# Minibinder changes against a bacterial TfoX N-terminal domain-containing protein

Target, a bacterial TfoX N-terminal domain-containing protein: MSYDEQLAQRIRESLAELPDVAEKTMFKGLTFMVNDKMCISVRNDDIMCRLNPDLQEEVLSRNGTSEMIHNGRSMKGFIYVNKTVLKTKADLDYWINLSLEYNTVAKSAKKKK

Starting binder: DLEDIDPKELKEARDFLKGFAKQVFGDEVNVEKYEDIIRDVAQIVADQFDEKYKDPLYNYLLRLLQ

This is the structural model for those sequences.
Amino acid sequence: MSYDEQLAQRIRESLAELPDVAEKTMFKGLTFMVNDKMCISVRNDDIMCRLNPDLQEEVLSRNGTSEMIHNGRSMKGFIYVNKTVLKTKADLDYWINLSLEYNTVAKSAKKKK
Amino acid sequence: DLEDIDPKELKEARDFLKGFAKQVFGDEVNVEKYEDIIRDVAQIVADQFDEKYKDPLYNYLLRLLQ
Repeated sequence: MSYDEQLAQRIRESLAELPDVAEKTMFKGLTFMVNDKMCISVRNDDIMCRLNPDLQEEVLSRNGTSEMIHNGRSMKGFIYVNKTVLKTKADLDYWINLSLEYNTVAKSAKKKK
Repeated sequence: DLEDIDPKELKEARDFLKGFAKQVFGDEVNVEKYEDIIRDVAQIVADQFDEKYKDPLYNYLLRLLQ
């Protein structure tokens, strides 16, 4: 499998009361789409959170985080979090809640009708 | 108004898109399977650059993935 299925199930359960949640299986992960927007992706060893870019520096001070970098440029608003720091519900929910908060303002993957 | 975008930013956006798309899709992009995520990828990359260019840059990057 291309992602940690137990971690995915924990995230799925945290999102269970929300309307409009979809899952897309990707090359090396599972992406949770919320309101037709990428929200959180799960890989074998980490999650990728789409969150408010203004929080970038603050969240990187936490253990187990890393930024996404391409060609020497940081992609602000995208944080990898190692699963070893996501053991409790509270630890995981911290990241889920930040991602959901940003999801309300992120542009949709699909245009509105 | 692609011509209005600083050529240096345009090149950086293309390179950034290539790197991010490889991270998300691996070595191939299946347009029909991933259409909704492709739009998000293009938007996410466009958002990293000057806000006044967001819409023309988004449209340009989206075309590169399709």

All structures and binding outcomes here are computed, not measured.

## F16E and D40F

Under F16E and D40F, predicted affinity for the target goes down. In the starting binder, F16 on helix 1 rests against target H70, R73 and M75. D40 on helix 2 forms a salt bridge with target R50 and a hydrogen bond to the backbone of target M38. Phenylalanine can form neither bond, but the mutant has no reliable bound model, and this pair alone cannot show which change is responsible. Both are dropped.

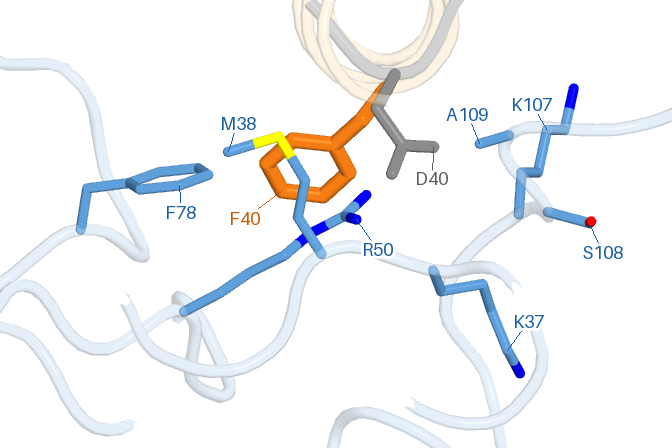
D40F laid onto the earlier design's pose near target K37, M38 and R50, with the old side chain gray, the new one orange and target residues blue. Dashes in these pictures mark polar contacts in a single prediction; the text follows the consensus of the predictions, so the two can differ.

## F16E

Once F16E is introduced alone, the binder is predicted to be neither tighter nor weaker. The glutamate still touches target M75 but gives up H70 and R73. The ring therefore seems dispensable in this background, which points to D40F as the likelier cause of the previous loss. The starting design remains the running best.

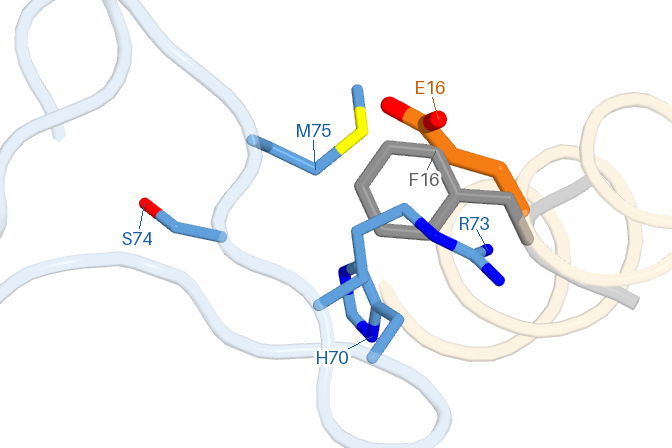
F16E beside target H70, R73, S74 and M75.

## D40W and I44Q

With the running best as the baseline, D40W and I44Q lower predicted affinity. Tryptophan removes the charge that pairs with target R50, while glutamine puts a polar amide where I44, on helix 2, lies against target R50, M75 and F78. Either could hurt, and the mutant cannot be placed on the target with confidence. Neither change is kept.

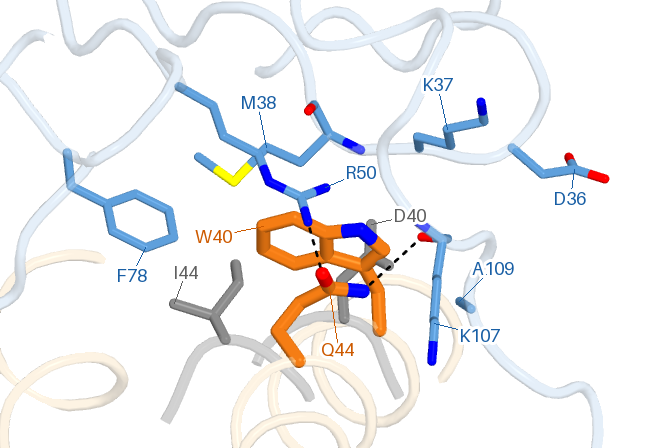
D40W and I44Q with target M38, R50 and F78.

## I44V

Under I44V, modelled affinity goes up. Valine, one carbon smaller, keeps target M75 and F78 and trades R50 for M38. Binder F20 and I37 also gain contact with target M38, while losing target F78 and K24 respectively. A smaller nonpolar side chain may let the helices settle more closely on this methionine-rich surface. The mutant becomes the running best.

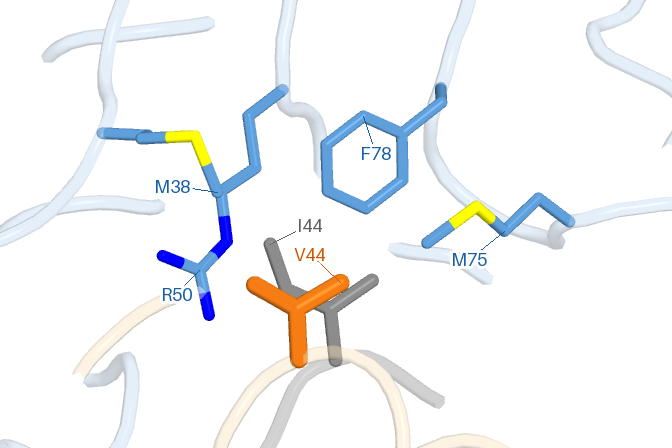
I44V among target M38, R50, M75 and F78.

## D40E and D47E

Once D40E and D47E are introduced, the design is predicted to bind more tightly. Both helix 2 acids grow by one methylene and keep their salt bridges to target R50. E40 also retains the packing against target K37 and M38 and the hydrogen bond to the M38 backbone. Longer reach may improve the geometry, but the unchanged partners do not explain the gain, and neither change can be credited alone. Both are carried forward.

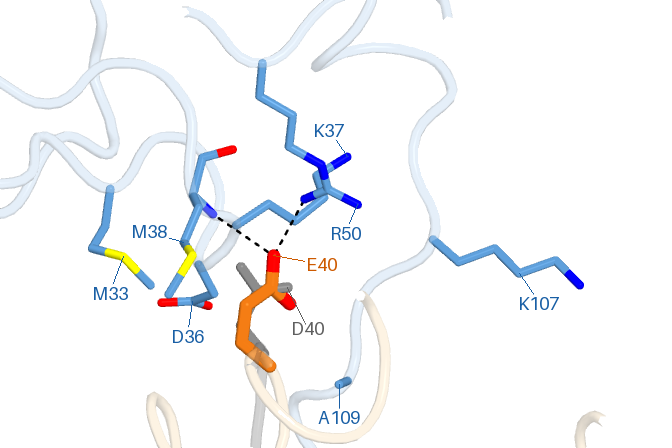
D40E near target K37, M38 and R50.

## G19E

Relative to the running best, G19E raises computed affinity. Glycine on helix 1 only grazes target H70, whereas glutamate lies against both M68 and H70. Binder F16 gains target M68 and S74, and binder F20 gains target M48, although F20 and Q23 lose target H70. The new side chain probably fills unused space, and replacing glycine may also steady the helix. G19E joins the running best.

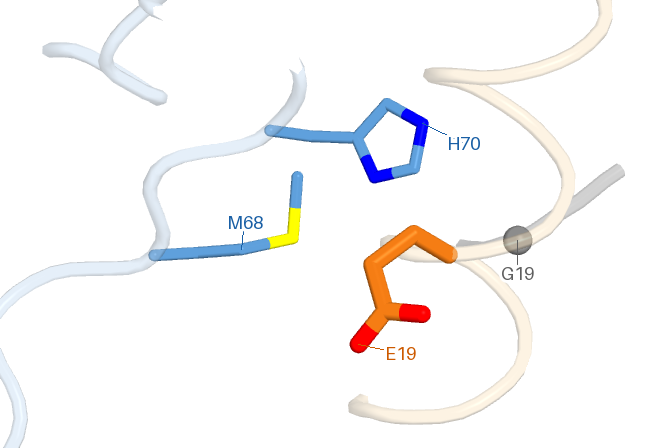
G19E beside target M68 and H70.

## E40S

Under E40S, predicted affinity falls sharply. Serine still touches target M38 and hydrogen-bonds to its backbone, but loses the salt bridge to target R50 and the packing against K37 and A109. The backbone bond alone appears insufficient, and the position likely needs the charge and reach of an acid. E40 stays.

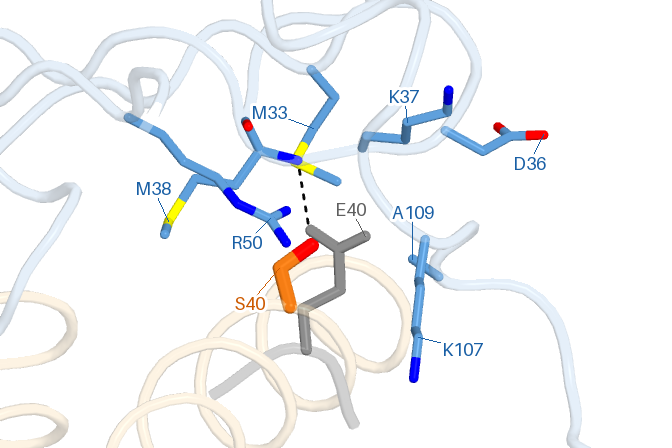
E40S with target K37, M38, R50 and A109.

## Y58D

Once Y58D is introduced, expected binding is about the same. Y58 on helix 3 hydrogen-bonds to the backbone of target K110, while aspartate makes no lasting contact. That bond, near the target chain's C-terminus, seems to contribute little. The change is not adopted.

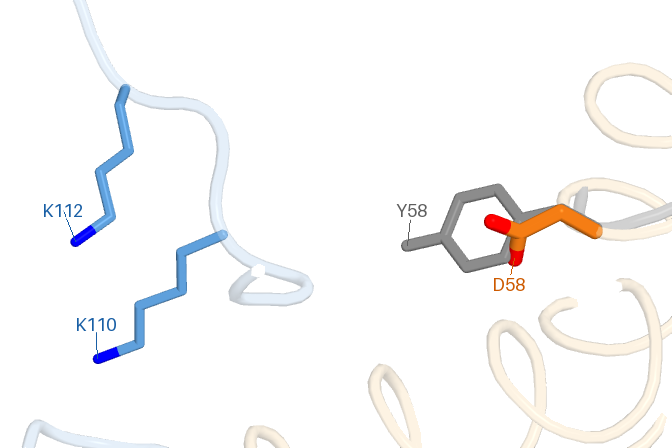
Y58D near target K110 and K112.

## I37K

With the running best as the baseline, I37K greatly lowers predicted affinity. I37 on helix 2 nestles among target K24, M26, M33 and M38, and the mutant yields no dependable bound arrangement. Burying a positive charge among methionines, next to a target lysine, is probably costly. The binder keeps I37.

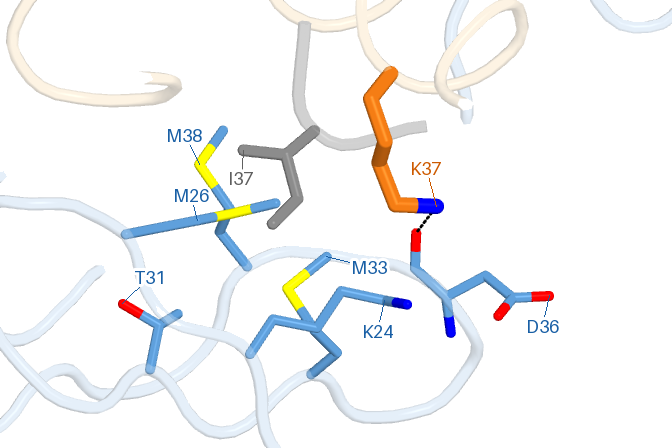
I37K among target K24, M26, M33 and M38.

## F20I

Under F20I, computed affinity goes down. The helix 1 phenylalanine reaches target M48, M68, M75 and F78, whereas isoleucine reaches only M68 and M75. Aromatic rings pack well against methionine and other rings, so size and shape likely matter here as well as hydrophobicity. F20 is retained.

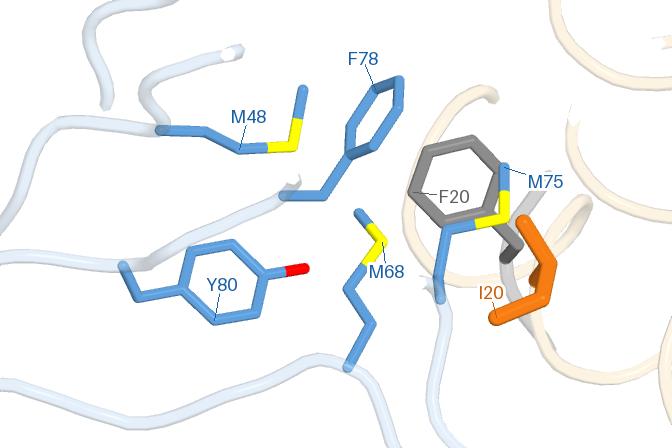
F20I with target M48, M68, M75 and F78.

## A42V and Q48N

Once A42V and Q48N are introduced on helix 2, the binder is predicted to become much weaker. Position 42 has no stable target contact before or after. N48 keeps the hydrogen bonds of Q48 to target R73 and K76 and its contact with M75, but no longer packs against K76. Binder E19 also loses target H70, and binder Q43 its bond to target K107. These contacts do not apportion the loss between the changes, and both are discarded.

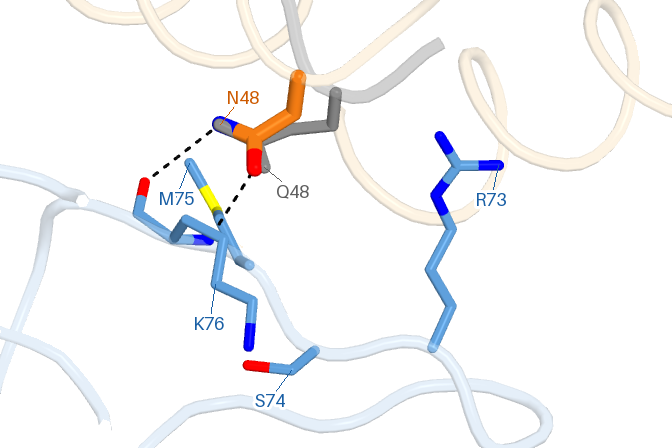
Q48N beside target R73, S74, M75 and K76.

## E28G

Relative to the running best, E28G keeps modelled affinity near baseline. E28 sits in a binder loop and leans on target F27, which glycine only brushes. This contact appears to matter little, and the running best is unchanged.

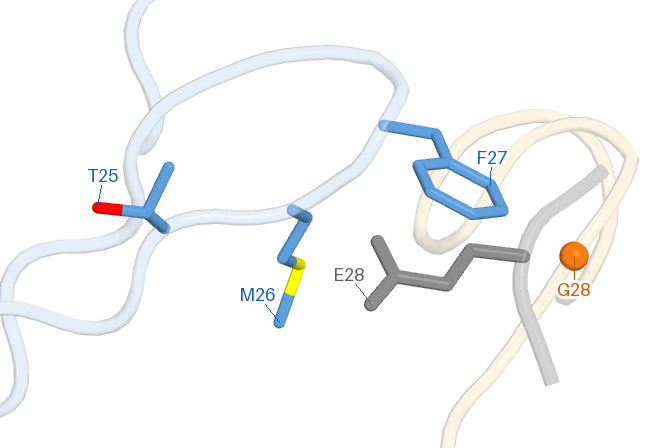
E28G near target T25, M26 and F27.

## V44F

Under V44F, predicted affinity drops steeply. The ring keeps target M75 and F78 and adds G77, but binder E19, F20 and Q23 lose their respective contacts with target H70, M48 and Y80. The extra bulk plausibly disturbs the seating of helix 1, consistent with the earlier gain from shrinking isoleucine to valine. V44 stays.

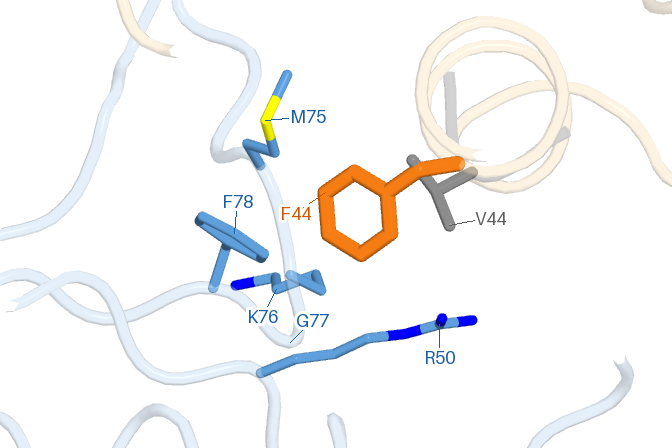
V44F among target M75, G77 and F78.

## E28Y

Once E28Y is introduced, the binder is expected to be neither tighter nor weaker. Tyrosine could in principle stack with target F27, yet it makes only glancing contact where glutamate packs. Since glutamate, glycine and tyrosine fare alike, this loop position seems tolerant. The change is not kept.

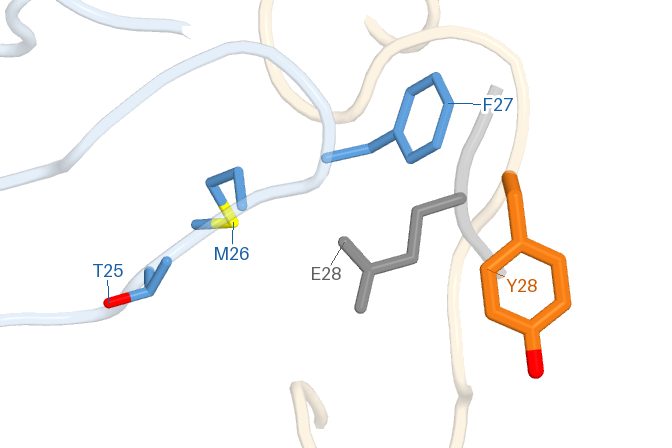
E28Y near target T25, M26 and F27.

## Q48N

With the running best as the baseline, Q48N alone lowers predicted affinity. The residue's backbone still bonds to target R73 and the M75 contact survives, but here both the packing against target K76 and the hydrogen bond to its backbone disappear. Asparagine is probably too short to engage K76 fully. The loss is smaller than with A42V included, suggesting that A42V adds an indirect penalty in that pair. Q48 is retained.

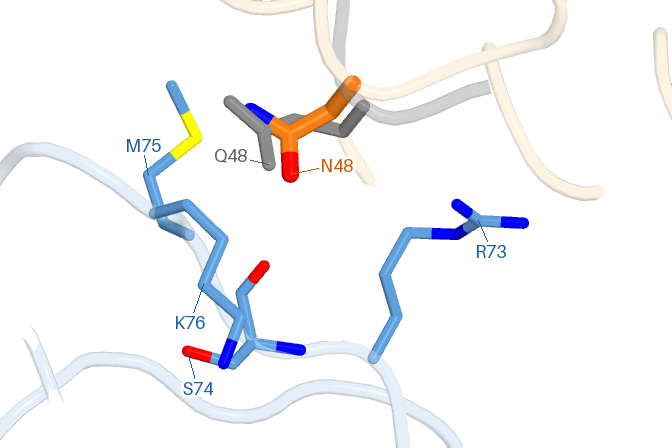
Q48N with target R73, M75 and K76.

## D15Y and R39E

Under D15Y and R39E, computed affinity goes far down. On helix 1, D15 scarcely reaches target H70, and tyrosine lies against target N71 instead. On helix 2, R39 rests on target K111, whereas glutamate only skims A109 and K110. The binder shifts, and its F16 and E19 both lose target M68. New contacts from binder V24 to target M26 and F27 apparently do not compensate. Neither change is tested alone, and both are dropped.

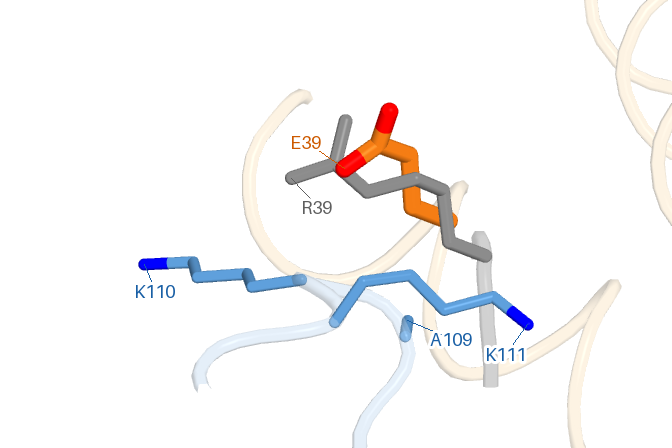
R39E beside target A109, K110 and K111.

## The design with G19E, D40E, I44V and D47E

The overall best carries these four changes, has a confidently modelled interface and is predicted to bind far better than the start.

Final binder: DLEDIDPKELKEARDFLKEFAKQVFGDEVNVEKYEDIIREVAQVVAEQFDEKYKDPLYNYLLRLLQ

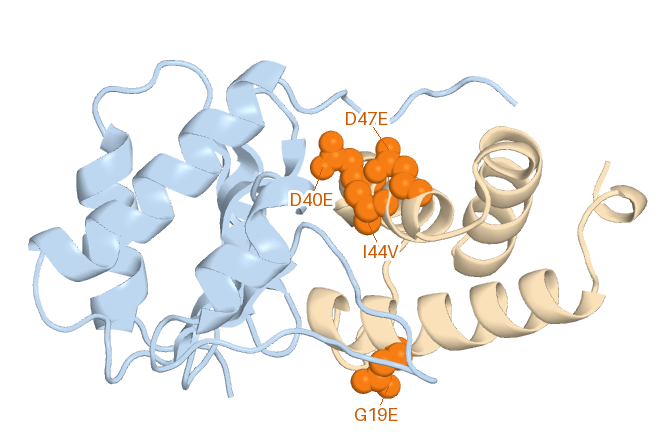
The whole final complex, with the target pale blue, the binder pale orange and side chains that differ from the start as orange spheres.

## What the target wants from a binder

The predictions favor a nonpolar core on binder helices 1 and 2, fitted to the target's methionines and F78: an aromatic ring at 20, a hydrophobic residue such as isoleucine at 37, and a compact valine at 44. Around that core, they favor an acid at 40 that reaches target R50 and the M38 backbone, with glutamates at 40 and 47 preferred as a pair. Glutamine at 48 spans the distance to target K76, and glutamate at 19 covers target M68 and H70. Binder positions 16, 28 and 58 tolerate the single changes tried.

The predictions argue against lysine at 37, bulk at 44, losing the ring at 20 or the acid at 40, and shortening the amide at 48. They also disfavor the D15Y and R39E pair, and adding A42V to Q48N.